The target was a ricin B lectin domain-containing protein from a Frankia species.

Target sequence: MVNYVTGECLDSNGDGKIYTMDCNGGSYQVWRTSGSGTVVLTDAGTGLCLDSDGAGSAYTRTCNSGSTQQWRVSTQSDASKMFVNVASGRCLSTNATSYVFAGICISGGGGTYERWW

Starting minibinder, 66 residues: LILLIRRILRLLDRLMAEERKKEDERERKEGKGGNAGEPPGVASPRTAVYMEMFTIAAAILARLEQ

Every structure and binding outcome here was predicted by computation, and none was measured.

Round 1 changed the binder's E to R at position 23, in helix 1. By the model's reckoning, the variant was a weaker binder than the starting design, which remained the baseline. E23 had hydrogen bonded to the target's Y99, whereas the arginine only grazed it. The binder's R20 also moved its hydrogen bond from the backbone of target I18 to that of S98. A carboxylate is a good acceptor for a tyrosine hydroxyl, so losing that pairing probably contributed.

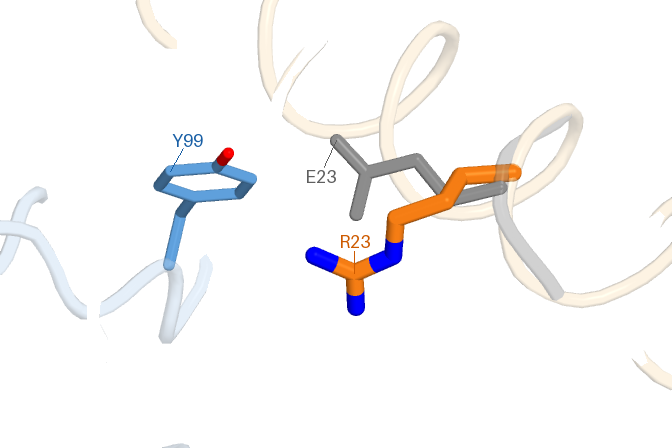
E to R at position 23 beside target Y99, with the old side chain in gray, the new one in orange and the target in blue. Each close-up shows one of several predicted models, with close polar atoms joined by dashes; the text counts only contacts that most of the models share.

Round 2 examined E to K at position 38 and T to A at position 47. Predicted binding was enhanced, and the variant became the baseline. Position 38, in helix 2, made no lasting target contact in either form. In helix 3, T47 had rested against the target's Y99, which the smaller alanine hardly reached. Elsewhere, the binder's A43 gained packing against target S57, and its R20 lost the hydrogen bond to target I18. These contacts did not clearly explain the gain, and neither mutation could be credited alone.

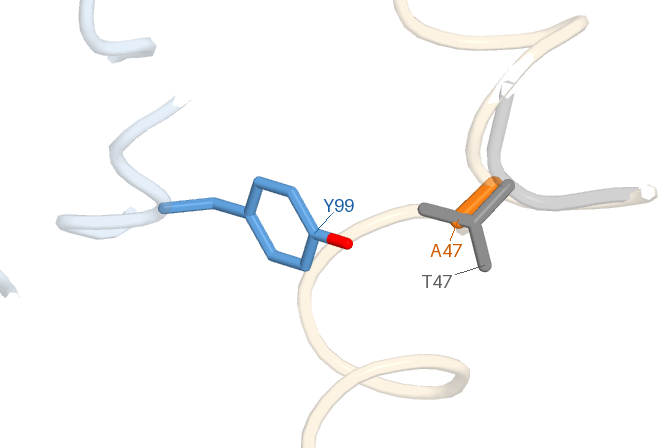
T to A at position 47, with target Y99.

Round 3 tried E to M at position 52, in helix 3. Computed affinity fell far below the baseline, and the mutation was dropped. E52 had formed a salt bridge with the target's R90 and packed against its I104. Methionine kept only a faint contact with I104, and the binder's D13, A43 and F54 each lost a contact too. The likely problem was that a nonpolar side chain left R90 without its polar partner.

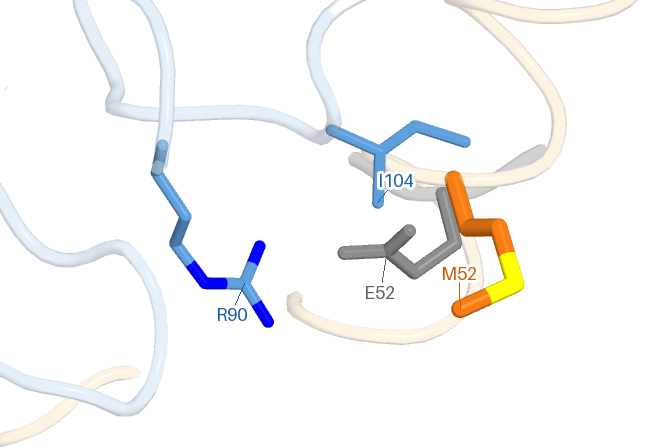
E to M at position 52, with target R90 and I104.

Round 4 combined A to G at position 43 with A to F at position 58. In the modelled complex this was a strongly affinity-reducing change, and the baseline stood. The binder's loop residue A43 had held target S57 through packing and a backbone hydrogen bond, while A58 in helix 3 had sat against target Y113. The variant could not be placed reliably on the target. Phenylalanine may have been too bulky, or glycine may have loosened the loop.

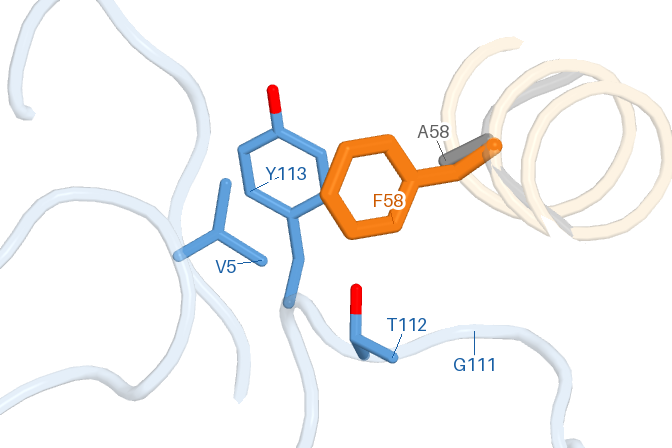
A to F at position 58, overlaid on the earlier design's pose, with target V5, G111, T112 and Y113.

Round 5 introduced L to W at position 12, D to E at position 13 and A to G at position 48. The model judged the variant a much weaker binder, and it was discarded. D13 in helix 1 had hydrogen bonded to the target's N95, A96 and T97, while the binder's L12 and A48 had only brushed target N95 and A55, respectively. No trustworthy pose emerged afterward. A longer acid could have upset those bonds, but tryptophan's bulk or glycine's weakening of helix 3 were also plausible causes.

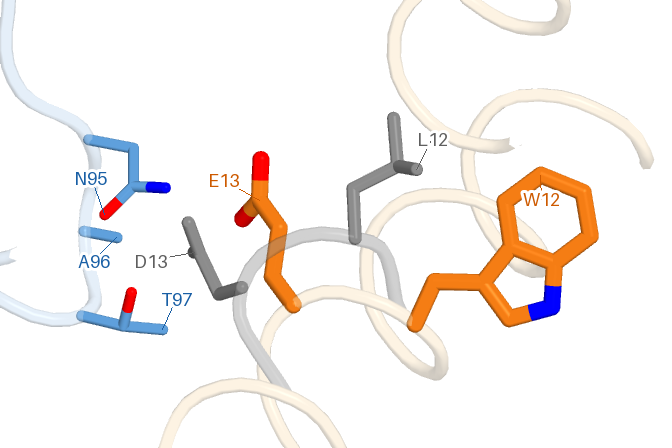
D to E at position 13 and L to W at position 12, with target N95, A96 and T97.

Round 6 examined G to A at position 34 and E to N at position 52. Predicted binding was essentially unaffected, so the baseline was kept. Loop position 34 had no consistent target contact before or after. N52 replaced the salt bridge to target R90 with a hydrogen bond and no longer packed against target I104. Set beside the methionine result, this suggested that a polar partner for R90 mattered more than a full charge.

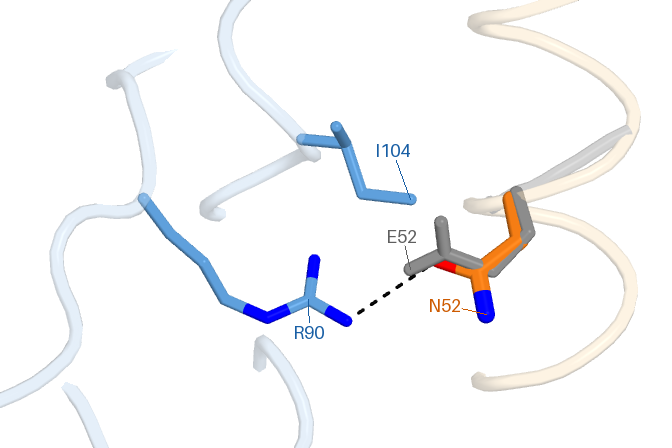
E to N at position 52, with target R90 and I104.

Round 7 tried P to T at position 40, in a loop. Computed affinity improved over the baseline, and the mutation was carried forward. Like proline, threonine packed against the target's K17 and bonded through its backbone to target R61. It also added a hydrogen bond to the backbone of target D15, which proline has no donor to make. That bond probably outweighed the loss of packing between the binder's P39 and target R61.

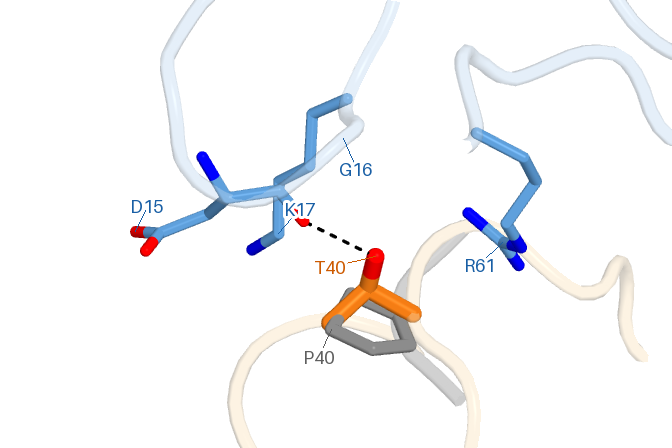
P to T at position 40, with target D15, G16, K17 and R61.

Round 8 changed N to K at position 35, in helix 2. In the modelled complex this was a roughly affinity-neutral change, and it was not adopted. Neither residue engaged the target steadily, so the added charge presumably had little to act on.

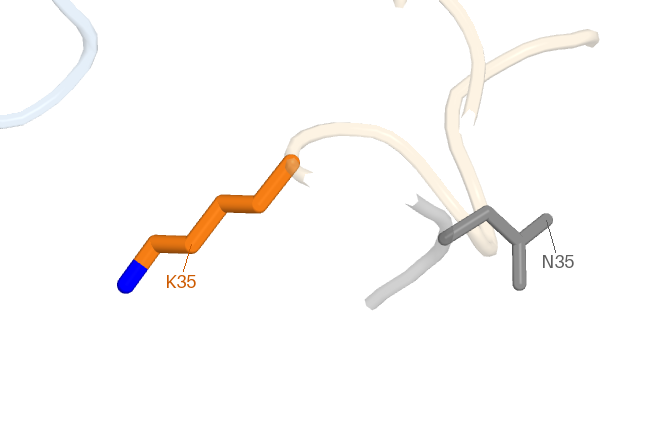
N to K at position 35, with the old binder overlaid on the new pose and no target residue near enough to draw.

Round 9 paired R to G at position 20 with T to E at position 40. The variant was predicted to be a far weaker binder, and the baseline held. R20 in helix 1 had lain against the target's Y99, which glycine scarcely reached. E40 gave up threonine's hold on target D15, K17 and R61, leaving only glancing contacts with D53, Y59 and R61. The binder's E23 and A43 also lost their hydrogen bonds to the target. Both mutations removed contacts, so either could have driven the drop.

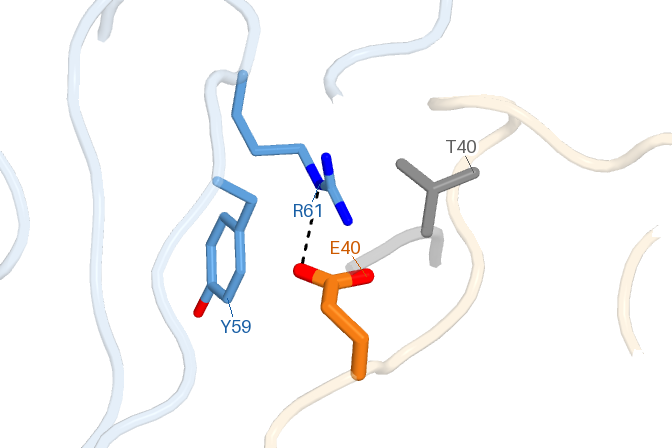
T to E at position 40, with the old binder overlaid on the new pose, beside target Y59 and R61.

Round 10 examined E to K at position 27 and T to S at position 55. Expected binding was greatly diminished, and neither was kept. E27 in helix 1 had formed a salt bridge with the target's K17, whereas the like-charged lysine found no stable contact. T55 in helix 3 had packed against target I106, but serine, lacking the methyl group, only skimmed that residue and its neighbors. New packing of binder R20 on target K17 and binder A62 on target G110 apparently did not compensate.

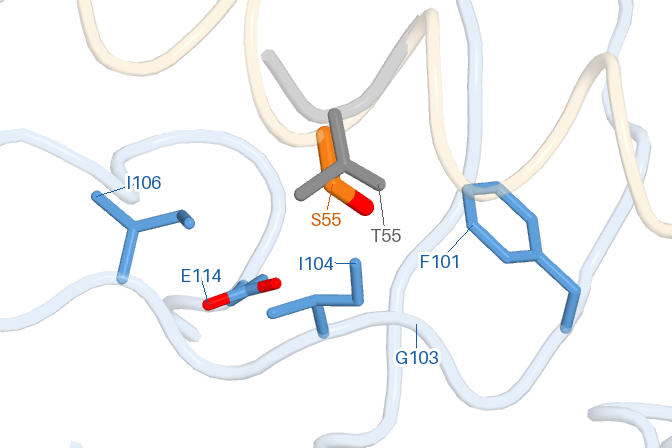
T to S at position 55, with target F101, G103, I104, I106 and E114.

Round 11 tried D to Y at position 24, K to Y at position 32 and V to S at position 42. Computed affinity declined, and the baseline was unchanged. In helix 1, Y24 replaced a salt bridge to the target's K17 with packing alone. Among the loop residues, Y32 came into light contact with target D15, and S42 turned a marginal contact with target S57 into a hydrogen bond. Meanwhile the binder's T40 lost its grip on target D15, K17 and R61. The losses around K17 plausibly outweighed the new bond, though no single mutation could be blamed.

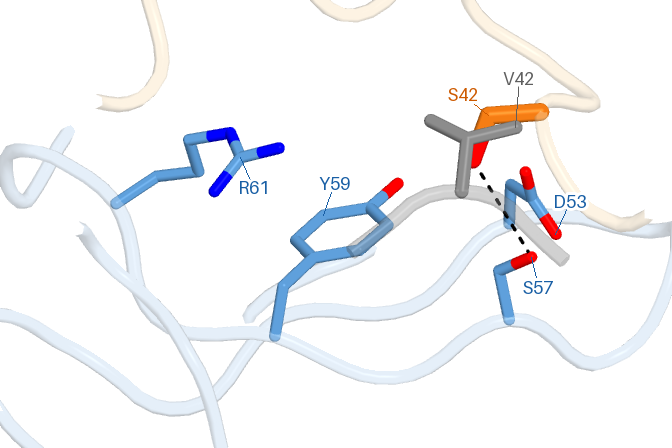
V to S at position 42, with target D53, S57, Y59 and R61.

Round 12 combined P to K at position 39, E to D at position 52 and A to N at position 62. In the modelled complex this was an affinity-enhancing change, and all three entered the baseline. K39 in helix 2, like the proline, only brushed the target's R61. D52 kept the salt bridge to target R90 and the packing against I104 despite its shorter reach. In helix 3, where A62 had made only faint contact, N62 hydrogen bonded to the backbone of target G110 and packed against T112. The binder's T55 also gained packing against target I104. The new amide contacts were a reasonable explanation, but that mutation was not tested alone.

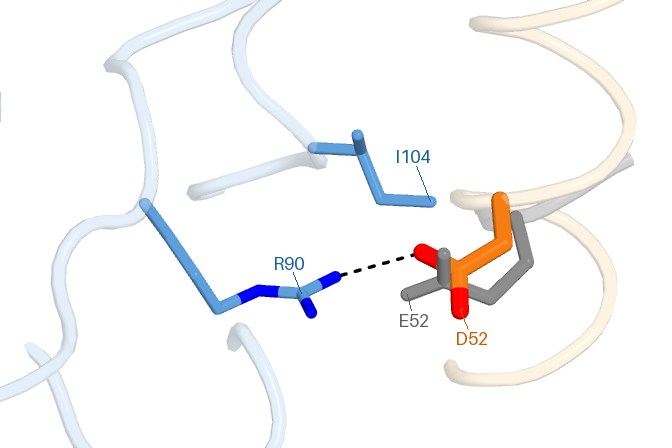
E to D at position 52, with target R90 and I104.

Round 13 changed G to M at position 41, in a loop. The model rated the variant a weaker binder than the baseline, and it was set aside. Glycine had lightly touched the target's S57, A58 and Y59. Methionine made no persistent contact, and the neighboring T40 lost its interactions with target D15, K17 and R61. Glycine may have allowed a backbone shape that held T40 in place.

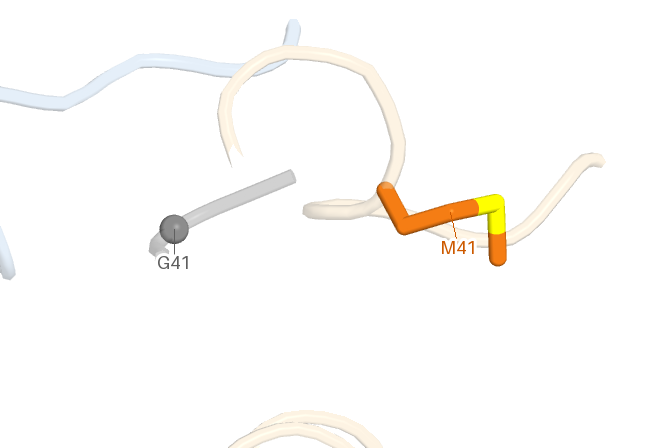
G to M at position 41, with the old binder overlaid on the new pose and no target residue near enough to draw.

Round 14 examined M to Y at position 16, in helix 1. Predicted binding was sharply diminished, so methionine stayed. M16 had nestled against the target's N95, Y99 and F101, but tyrosine packed only against Y99. The binder shifted, and although its D13 and M51 gained packing on target N95, the links from its D13, E23 and D24 to target T97, Y99 and K17, respectively, were lost. A rigid ring probably could not fit where the flexible methionine had.

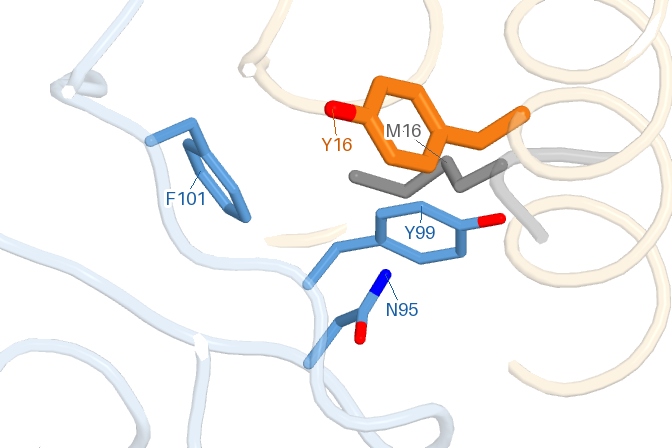
M to Y at position 16, with target N95, Y99 and F101.

Round 15 tried D to N at position 13 and A to W at position 48. Computed affinity dropped far below the baseline, and both were rejected. N13 retained aspartate's contacts with the target's N95, A96 and T97, and W48 packed against target A55, which alanine had only grazed. The binder's A17 gained packing on target T97, while its N62 lost the bond to target G110. These modest differences did not explain so large a fall.

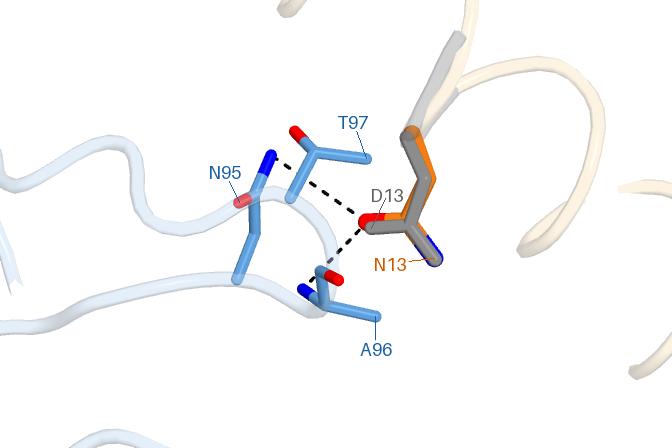
D to N at position 13, with target N95, A96 and T97.

Round 16 changed T to F at position 55, in helix 3. This was predicted to be a strongly affinity-reducing change, and threonine was retained. T55 had fitted against the target's I104 and I106, while the variant had no dependable pose. The site probably lacked room for an aromatic ring.

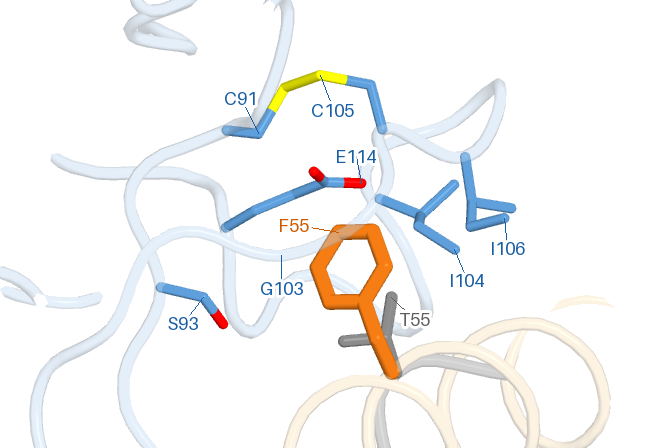
T to F at position 55, with target C91, S93, G103, I104, C105, I106 and E114.

The best design overall was the baseline from round 12, which had a confidently modelled interface and was predicted to bind far better than the start. It carried E to K at position 38, P to K at position 39, P to T at position 40, T to A at position 47, E to D at position 52 and A to N at position 62.

Final sequence: LILLIRRILRLLDRLMAEERKKEDERERKEGKGGNAGKKTGVASPRAAVYMDMFTIAAAILNRLEQ

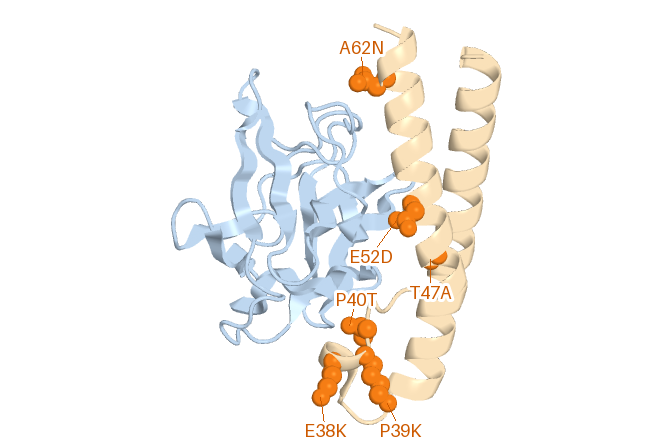
The whole final complex, with the target in pale blue, the binder in pale orange and the side chains that differ from the start as orange spheres.

The predictions favored a binder that held this target through three regions. In helix 1, they favored aspartate at position 13 for hydrogen bonds to target N95 through T97, and flexible methionine at 16 against target N95, Y99 and F101. The binder's R20 and E23 engaged target Y99, and acids at 24 and 27 paired with target K17. In the loop, they favored threonine at 40 for target D15, K17 and R61, with glycine at 41 and alanine at 43 beside target S57.

In helix 3, the favored design placed an acid at 52 opposite target R90, although asparagine appeared tolerable, and a compact threonine at 55 against target I104 and I106. The binder's M51, F54, A58 and A59 supplied nonpolar packing, and its N62 reached the backbone of target G110. The predictions disfavored aromatic rings at 16 and 55, arginine at 23, and methionine at 41 or 52. With less certainty, since these came in combinations, they also argued against bulky residues at 48 and 58, replacing D13, and giving up the acids that faced target K17.